Side-chain choices for a minibinder against S100-A3

The binder covers a mostly helical surface of protein S100-A3 from Sorex, where leucines, aromatic rings and cysteines lie beside polar and charged side chains.

Target sequence: MTRPLEKAVAAIVCTFQEYAGRCGDKHKLCQSELKELLQKELPTLGPTELRECDYNKFMSALDTNKDCEVDFMEFMRAVACLCVYCHEYLKGCPTEPPCGQ

Starting binder, 93 residues: SPYEEKFKNILREAWLLFMLFHLLDEGGSEEDLERWAEALGKMAEEHIDKNSKAYKIIMKYVAKIIEAIKNGASKEEIKKLMRETIREFAKNQ

This is the structural model for those sequences.
Amino acid sequence: MTRPLEKAVAAIVCTFQEYAGRCGDKHKLCQSELKELLQKELPTLGPTELRECDYNKFMSALDTNKDCEVDFMEFMRAVACLCVYCHEYLKGCPTEPPCGQ
Amino acid sequence: SPYEEKFKNILREAWLLFMLFHLLDEGGSEEDLERWAEALGKMAEEHIDKNSKAYKIIMKYVAKIIEAIKNGASKEEIKKLMRETIREFAKNQ
Repeated sequence: MTRPLEKAVAAIVCTFQEYAGRCGDKHKLCQSELKELLQKELPTLGPTELRECDYNKFMSALDTNKDCEVDFMEFMRAVACLCVYCHEYLKGCPTEPPCGQ
Repeated sequence: SPYEEKFKNILREAWLLFMLFHLLDEGGSEEDLERWAEALGKMAEEHIDKNSKAYKIIMKYVAKIIEAIKNGASKEEIKKLMRETIREFAKNQ
């Protein structure tokens, strides 16, 4: 039986690999691949329709080495930051079930 | 489920605050900072009950952050407001 954490690791890696390399370096996300990944896999993050300049800012936020593409380490940094923020909420939640339901 | 919706709101806030912290560190323009701070308010308007304490807290802190940006507050002052936003929102969800 695959444990939830093992499933989460696989999901993160496989999702990145599915979108990376479609139109550029096969191990990195260009802006169009990042946009598609966000729209299809993280629809909750888009509270409003984002303009092209907004995706450029997303790319800039993830592209810490400034090569105009997002590698896996940069992607994981964003995932980790989101997890840290979610963890802070759960520490303050008095009666709710743990994350992962 | 109510748990799923609460987690989605946390995720929306986390992403928007991640972007604000990034823009502050990179020296983002006042316009960019204001636009992303306004996105927090828009998220609350779209997804949080306007009669809730959480909504009132988000809108209060969004206004404080935008005013601080316009008044040229330091990066550290703005980051302090953002950390207070996280703490107060989490306490009242």

All structures and outcomes here come from computational prediction, not measurement. Each round mutates the baseline, the best binder so far.

Round 1. Binder Ile10 rests on target Cys86 and Tyr89, while binder Trp36 grazes target Asp54. How does I10L with W36I fare?

Result: The pair scores below the baseline. The variant cannot be placed reliably on the target, so contacts do not reveal which mutation matters.

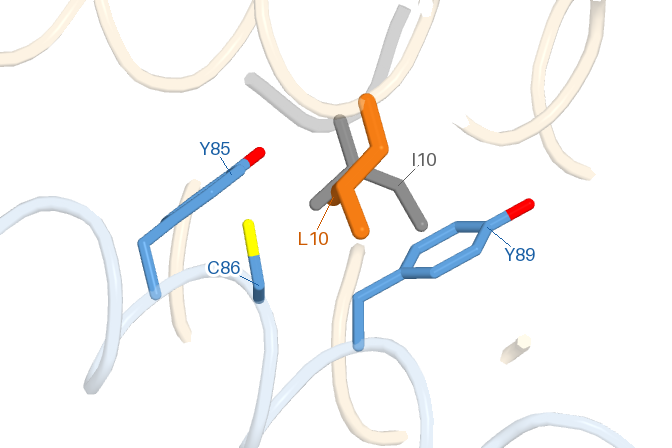
I10L beside target Tyr85, Cys86 and Tyr89, with the old side chain gray, the new one orange and target residues blue. Throughout, dashed lines are the polar contacts of just the one model drawn; a bond that most other predictions lack is treated as absent in the text.

Round 2. Binder His22 touches target Ala61, and binder Arg35 forms a salt bridge with target Asp54, close to the like-charged Arg51. What follows from H22W and R35Y?

Result: Predicted binding is far weaker, and the binding geometry is uncertain. Tyrosine cannot keep the salt bridge, and tryptophan may be too bulky.

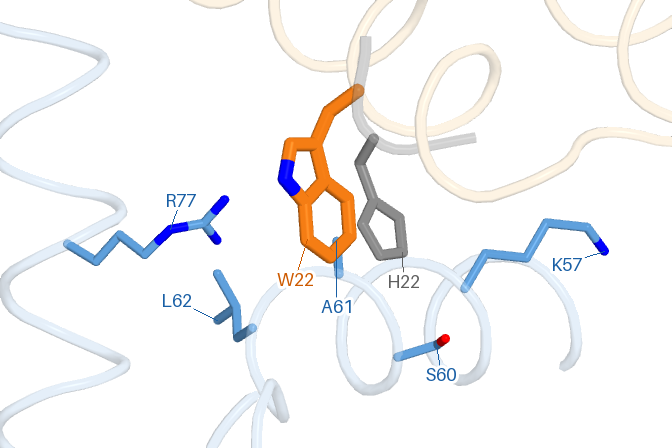
H22W, laid onto the earlier pose, with target Lys57, Ser60, Ala61, Leu62 and Arg77.

Round 3. Binder Trp15 lies against target Leu45 and Phe58, and binder Asp32 pairs with target Lys57. What do W15Y and D32Y do?

Result: They greatly underperform in silico, leaving no dependable placement. The smaller ring at 15, the missing charge at 32, or both could be responsible.

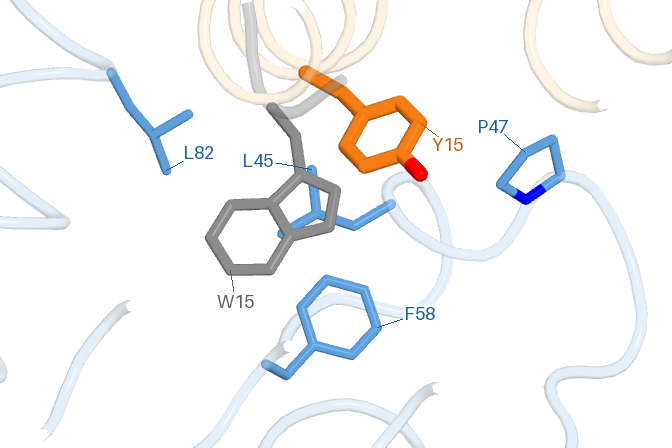
W15Y, laid onto the earlier pose, with target Leu45, Pro47, Phe58 and Leu82.

Round 4. Binder Met19 contacts target Lys57 and Phe58. How does M19R compare?

Result: It is strongly disfavored by the calculation. The modelled complex is unreliable, but a positive charge plausibly suits neither the neighboring lysine nor the nonpolar ring.

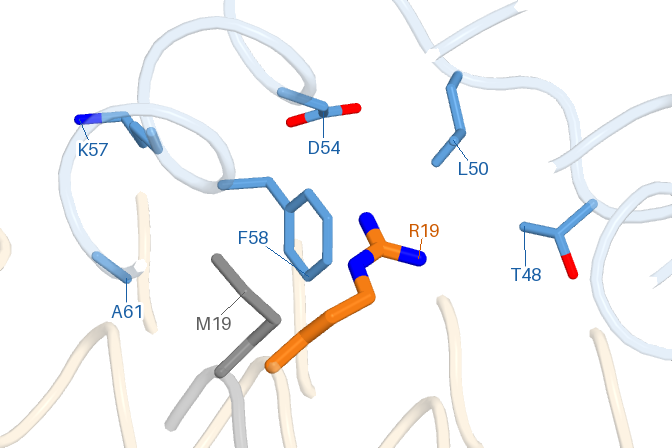
M19R with target Thr48, Leu50, Asp54, Lys57, Phe58 and Ala61.

Round 5. What happens when I10R replaces the binder isoleucine that meets target Cys86 and Tyr89?

Result: The variant scores far below the baseline, which is still the starting design. No clear binding mode emerges, possibly because burying a charge on this patch is costly.

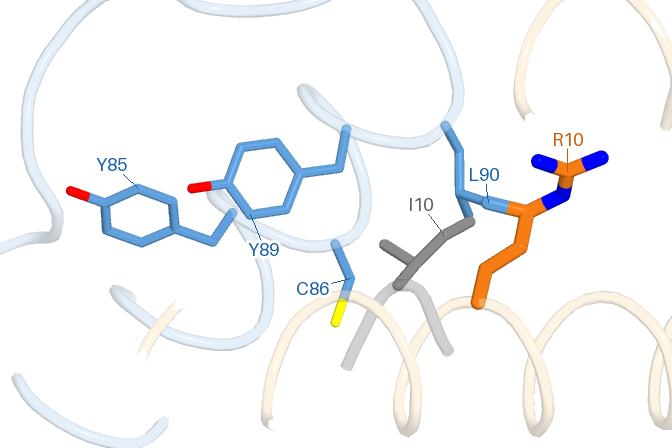
I10R with target Tyr85, Cys86, Tyr89 and Leu90.

Round 6. Binder His22 sits against target Ala61. What is the effect of H22I?

Result: It is computed to be favorable and enters the baseline. Ile22 reaches target Phe58 as well as Ala61, suggesting that a branched nonpolar side chain fits this spot. Binder Phe18 gains target Tyr85, and binder Glu26 hydrogen-bonds to target Ser60 and the Lys57 backbone, although binder Asp32 loses its salt bridge.

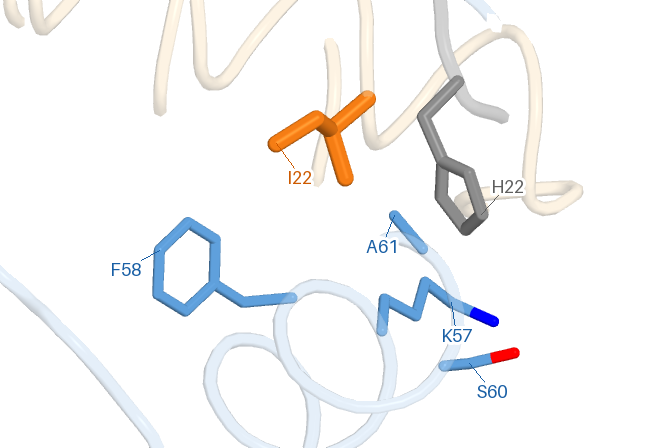
H22I with target Lys57, Phe58, Ser60 and Ala61.

Round 7. Binder Ile10 meets target Cys86 and Tyr89, whereas binder Asp25 has no consistent partner. What about I10W with D25S?

Result: Predicted binding is weaker. Trp10 adds target Tyr85 and Ser25 brushes target Cys81, but the binder shifts, parting its Trp15 from target Phe58 and its Phe18 from target Ala78. The larger ring may disturb packing along the helix.

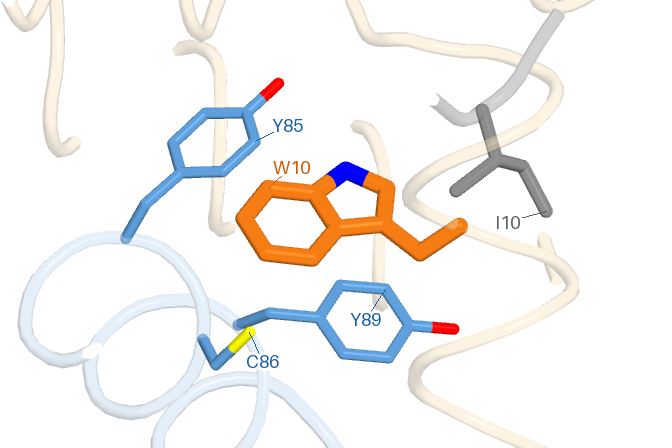
I10W, with the old binder laid onto the new pose, beside target Tyr85, Cys86 and Tyr89.

Round 8. Binder Phe21 leans on target Tyr85, and binder Leu23 on target Lys57. How do F21E and L23M fare?

Result: They outperform the baseline by a wide margin in silico, and both are kept. Glu21 hydrogen-bonds to Tyr85, Met23 stays on Lys57, and binder Leu17 gains target Tyr85 and Tyr89. Pairing a carboxylate with the tyrosine hydroxyl may help, though neither mutation is tested alone.

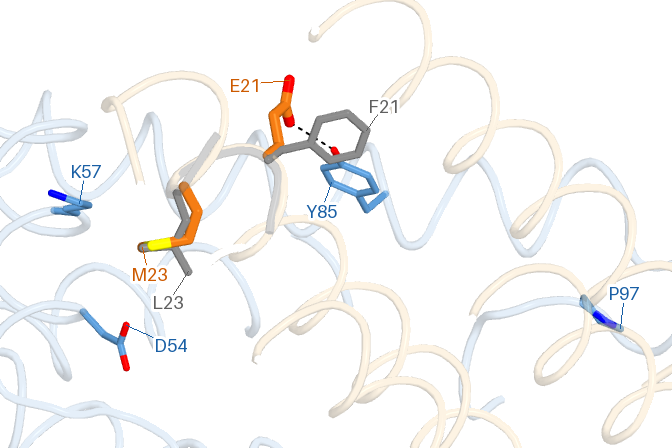
F21E and L23M with target Asp54, Lys57, Tyr85 and Pro97.

Round 9. Binder Lys6 skims target Thr95 and Glu96, while binder Ile86 lies across target Tyr85, Glu88 and Tyr89. What do K6H and I86Y bring?

Result: The pair is computed to be unfavorable. His6 has no lasting contact and Tyr86 loses target Tyr89, so a flat ring may fit less well than isoleucine.

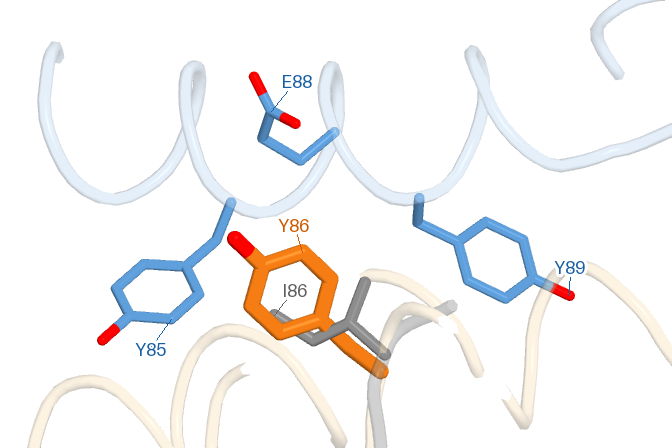
I86Y with target Tyr85, Glu88 and Tyr89.

Round 10. Binder Tyr3 contacts target Pro98, and binder Met23 contacts target Lys57. Where does Y3V with M23H rank?

Result: It scores about level with the baseline and is not carried forward. Val3 only grazes target Pro97 and Pro98, while His23 keeps Lys57 and hydrogen-bonds to target Asp54. The effects may cancel, or both may be small.

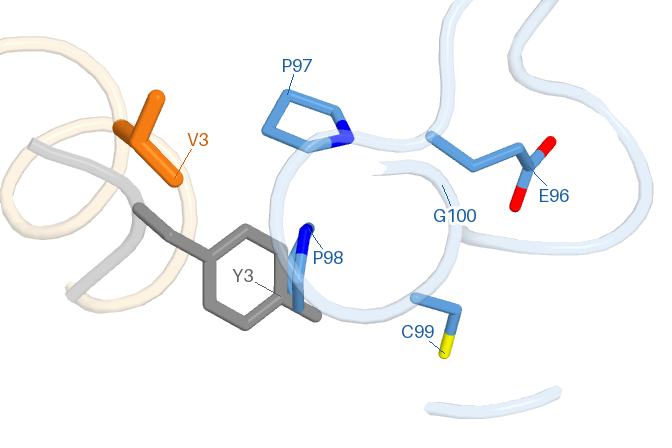
Y3V with target Glu96, Pro97, Pro98, Cys99 and Gly100.

Round 11. Binder Met19 rests on target Phe58, and binder Ile86 on target Tyr85, Glu88 and Tyr89. What comes of M19N and I86W?

Result: Predicted binding is much weaker. Trp86 keeps the same partners, but Asn19 hardly reaches Phe58. Together with M19R, this suggests that position 19 needs nonpolar reach, though the tryptophan may also contribute.

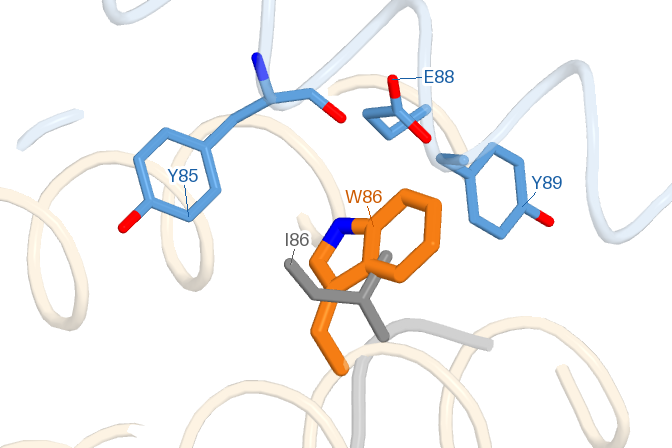
I86W with target Tyr85, Glu88 and Tyr89.

Round 12. Binder Ala14 touches target Tyr85 and Cys86, and binder Ile22 touches target Lys57, Phe58 and Ala61. How do A14R and I22H compare?

Result: The calculation strongly disfavors them. The binder moves, Arg14 loses Cys86, and His22 gives up Lys57 and Phe58 while hydrogen-bonding to target Ser60. Reversing H22I probably hurts, and arginine may crowd the alanine's site.

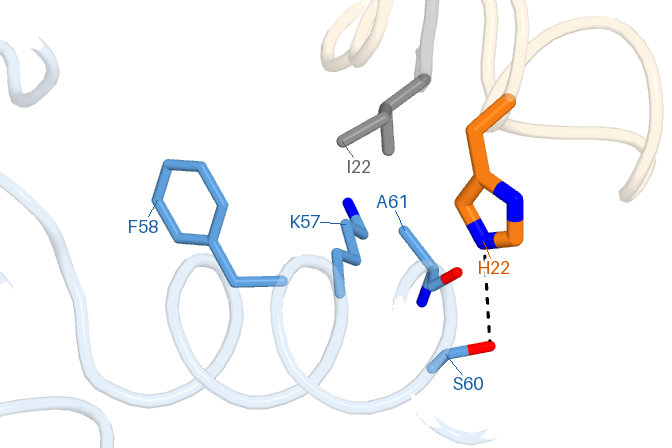
I22H with target Lys57, Phe58, Ser60 and Ala61.

Round 13. Binder Ile22 covers target Lys57, Phe58 and Ala61, and binder Glu26 lies along target Lys57, Ser60 and Ala61, hydrogen-bonding to the serine. What do I22Q and E26N do?

Result: They score far below the baseline. Each new side chain makes only glancing contact with Ala61, so lost packing and the lost hydrogen bond are likely causes.

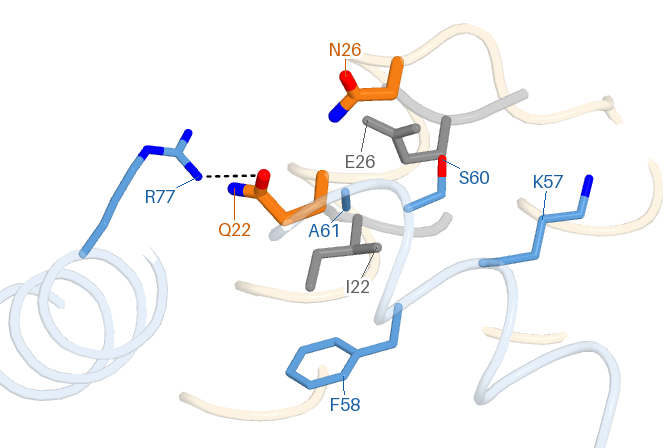
I22Q and E26N with target Lys57, Phe58, Ser60, Ala61 and Arg77.

Round 14. Binder Leu11 sits among target Thr44, Leu45 and Leu82. What follows from L11Q?

Result: It underperforms in silico. Gln11 retains only Leu45, and a polar amide probably suits this leucine-lined patch poorly.

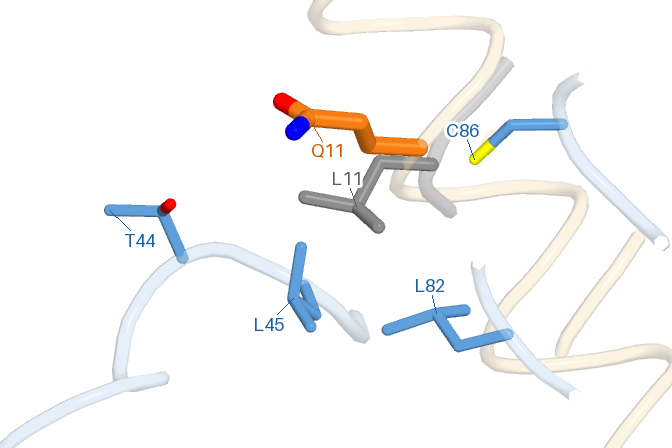
L11Q with target Thr44, Leu45, Leu82 and Cys86.

Round 15. Binder Glu26 meets target Lys57, Ser60 and Ala61, and binder Ile86 meets target Tyr85, Glu88 and Tyr89. How does E26M with I86M fare?

Result: The combination is computed to be unfavorable. Met26 loses Lys57 and the Ser60 hydrogen bond, and Met86 loses Tyr89. Either change could explain the decline.

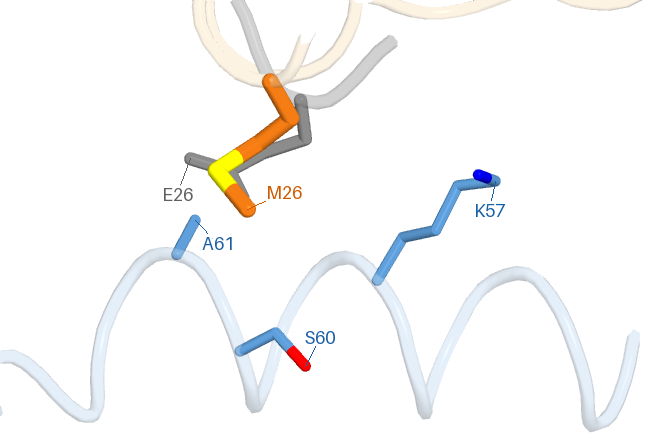
E26M with target Lys57, Ser60 and Ala61.

Round 16. Binder Phe7 contacts target Cys86, and binder Leu11 contacts target Thr44, Leu45 and Leu82. What if F7Y accompanies L11Q?

Result: Predicted binding is far weaker. Tyr7 adds target Leu90, but the binder shifts and Gln11 has no stable partner. The drop exceeds that for L11Q alone, suggesting that the added hydroxyl is costly in this setting.

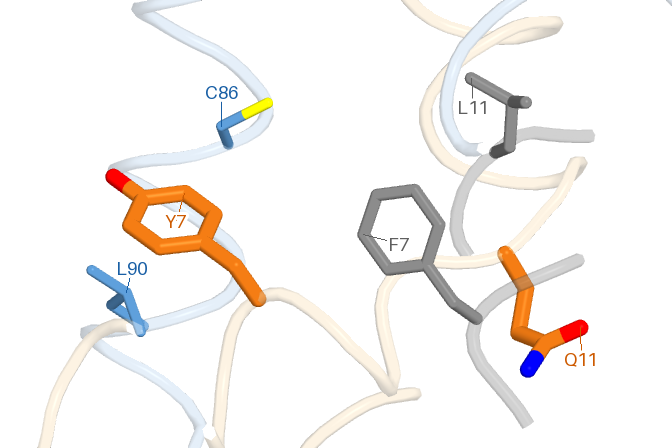
F7Y and L11Q, with the old binder laid onto the new pose, beside target Cys86 and Leu90.

Round 17. Binder Phe7 and Ala14 both touch target Cys86, and the alanine also meets target Tyr85. What do F7W and A14V bring?

Result: They score below the baseline. Trp7 adds target Leu90 and Pro98, hydrogen-bonding to the proline's backbone, and Val14 adds target Leu82. However, binder Ile10 loses target Cys86 and Leu90, so the extra bulk may displace existing packing.

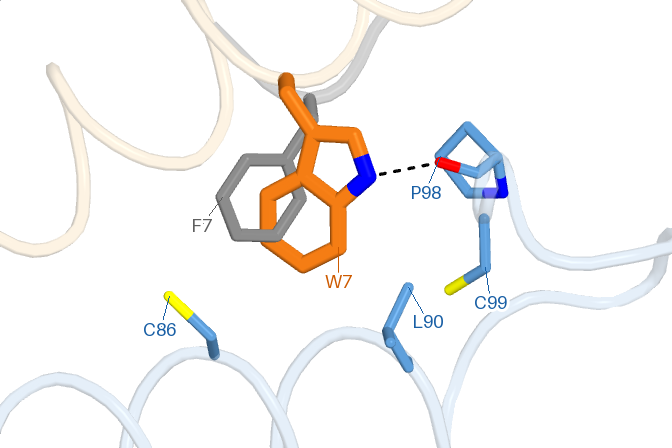
F7W with target Cys86, Leu90, Pro98 and Cys99.

Round 18. Binder Lys6 brushes target Thr95 and Glu96, and binder Phe89 rests on target Tyr89. How do K6N and F89R compare?

Result: The calculation favors the pair, and both join the baseline. Asn6 has no persistent partner and Arg89 stays against Tyr89, so the contacts do not explain the gain.

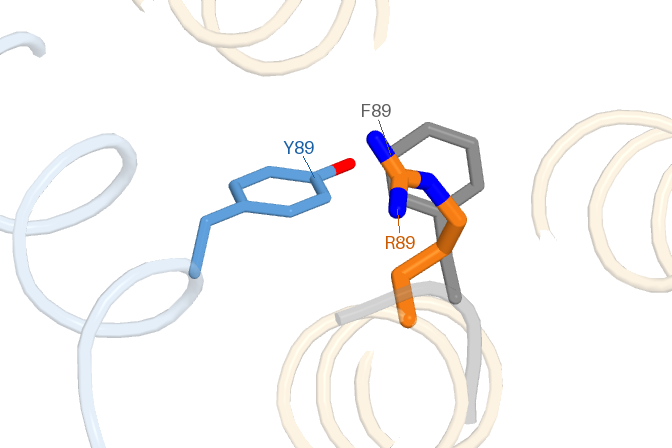
F89R with target Tyr89.

The best design overall carries K6N, F21E, H22I, L23M and F89R. It scores far above the start and has a confidently predicted interface.

Final binder: SPYEENFKNILREAWLLFMLEIMLDEGGSEEDLERWAEALGKMAEEHIDKNSKAYKIIMKYVAKIIEAIKNGASKEEIKKLMRETIRERAKNQ

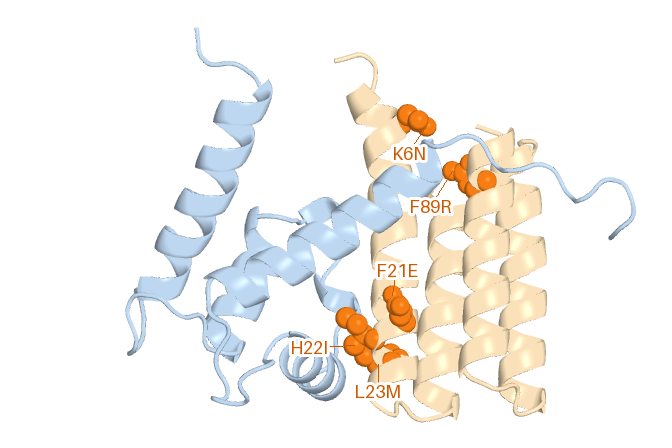
The whole final complex, with the target pale blue, the binder pale orange and side chains that differ from the start as orange spheres.

The predictions favor a largely nonpolar face on the binder's first helix. Binder Leu11 and Trp15 cover target Leu45, while binder Trp15, Phe18, Met19 and Ile22 gather around target Phe58. Binder Phe7, Ile10 and the small Ala14 meet target Cys86, and Ile86 on the binder's fourth helix spans target Tyr85 and Tyr89. Single mutations support aliphatic side chains most directly at positions 10, 11, 19 and 22.

Around this face, the favored design gives polar groups specific partners: binder Glu21 with target Tyr85, binder Glu26 with target Ser60, and binder Arg35 with target Asp54. Support for these comes from paired mutations and is less certain.

The predictions argue against arginine at binder positions 10 and 19 and polar replacements at 11 and 22. More tentatively, they disfavor extra bulk at 7, 10, 14 and 86, where a larger side chain can cost contacts the binder already makes.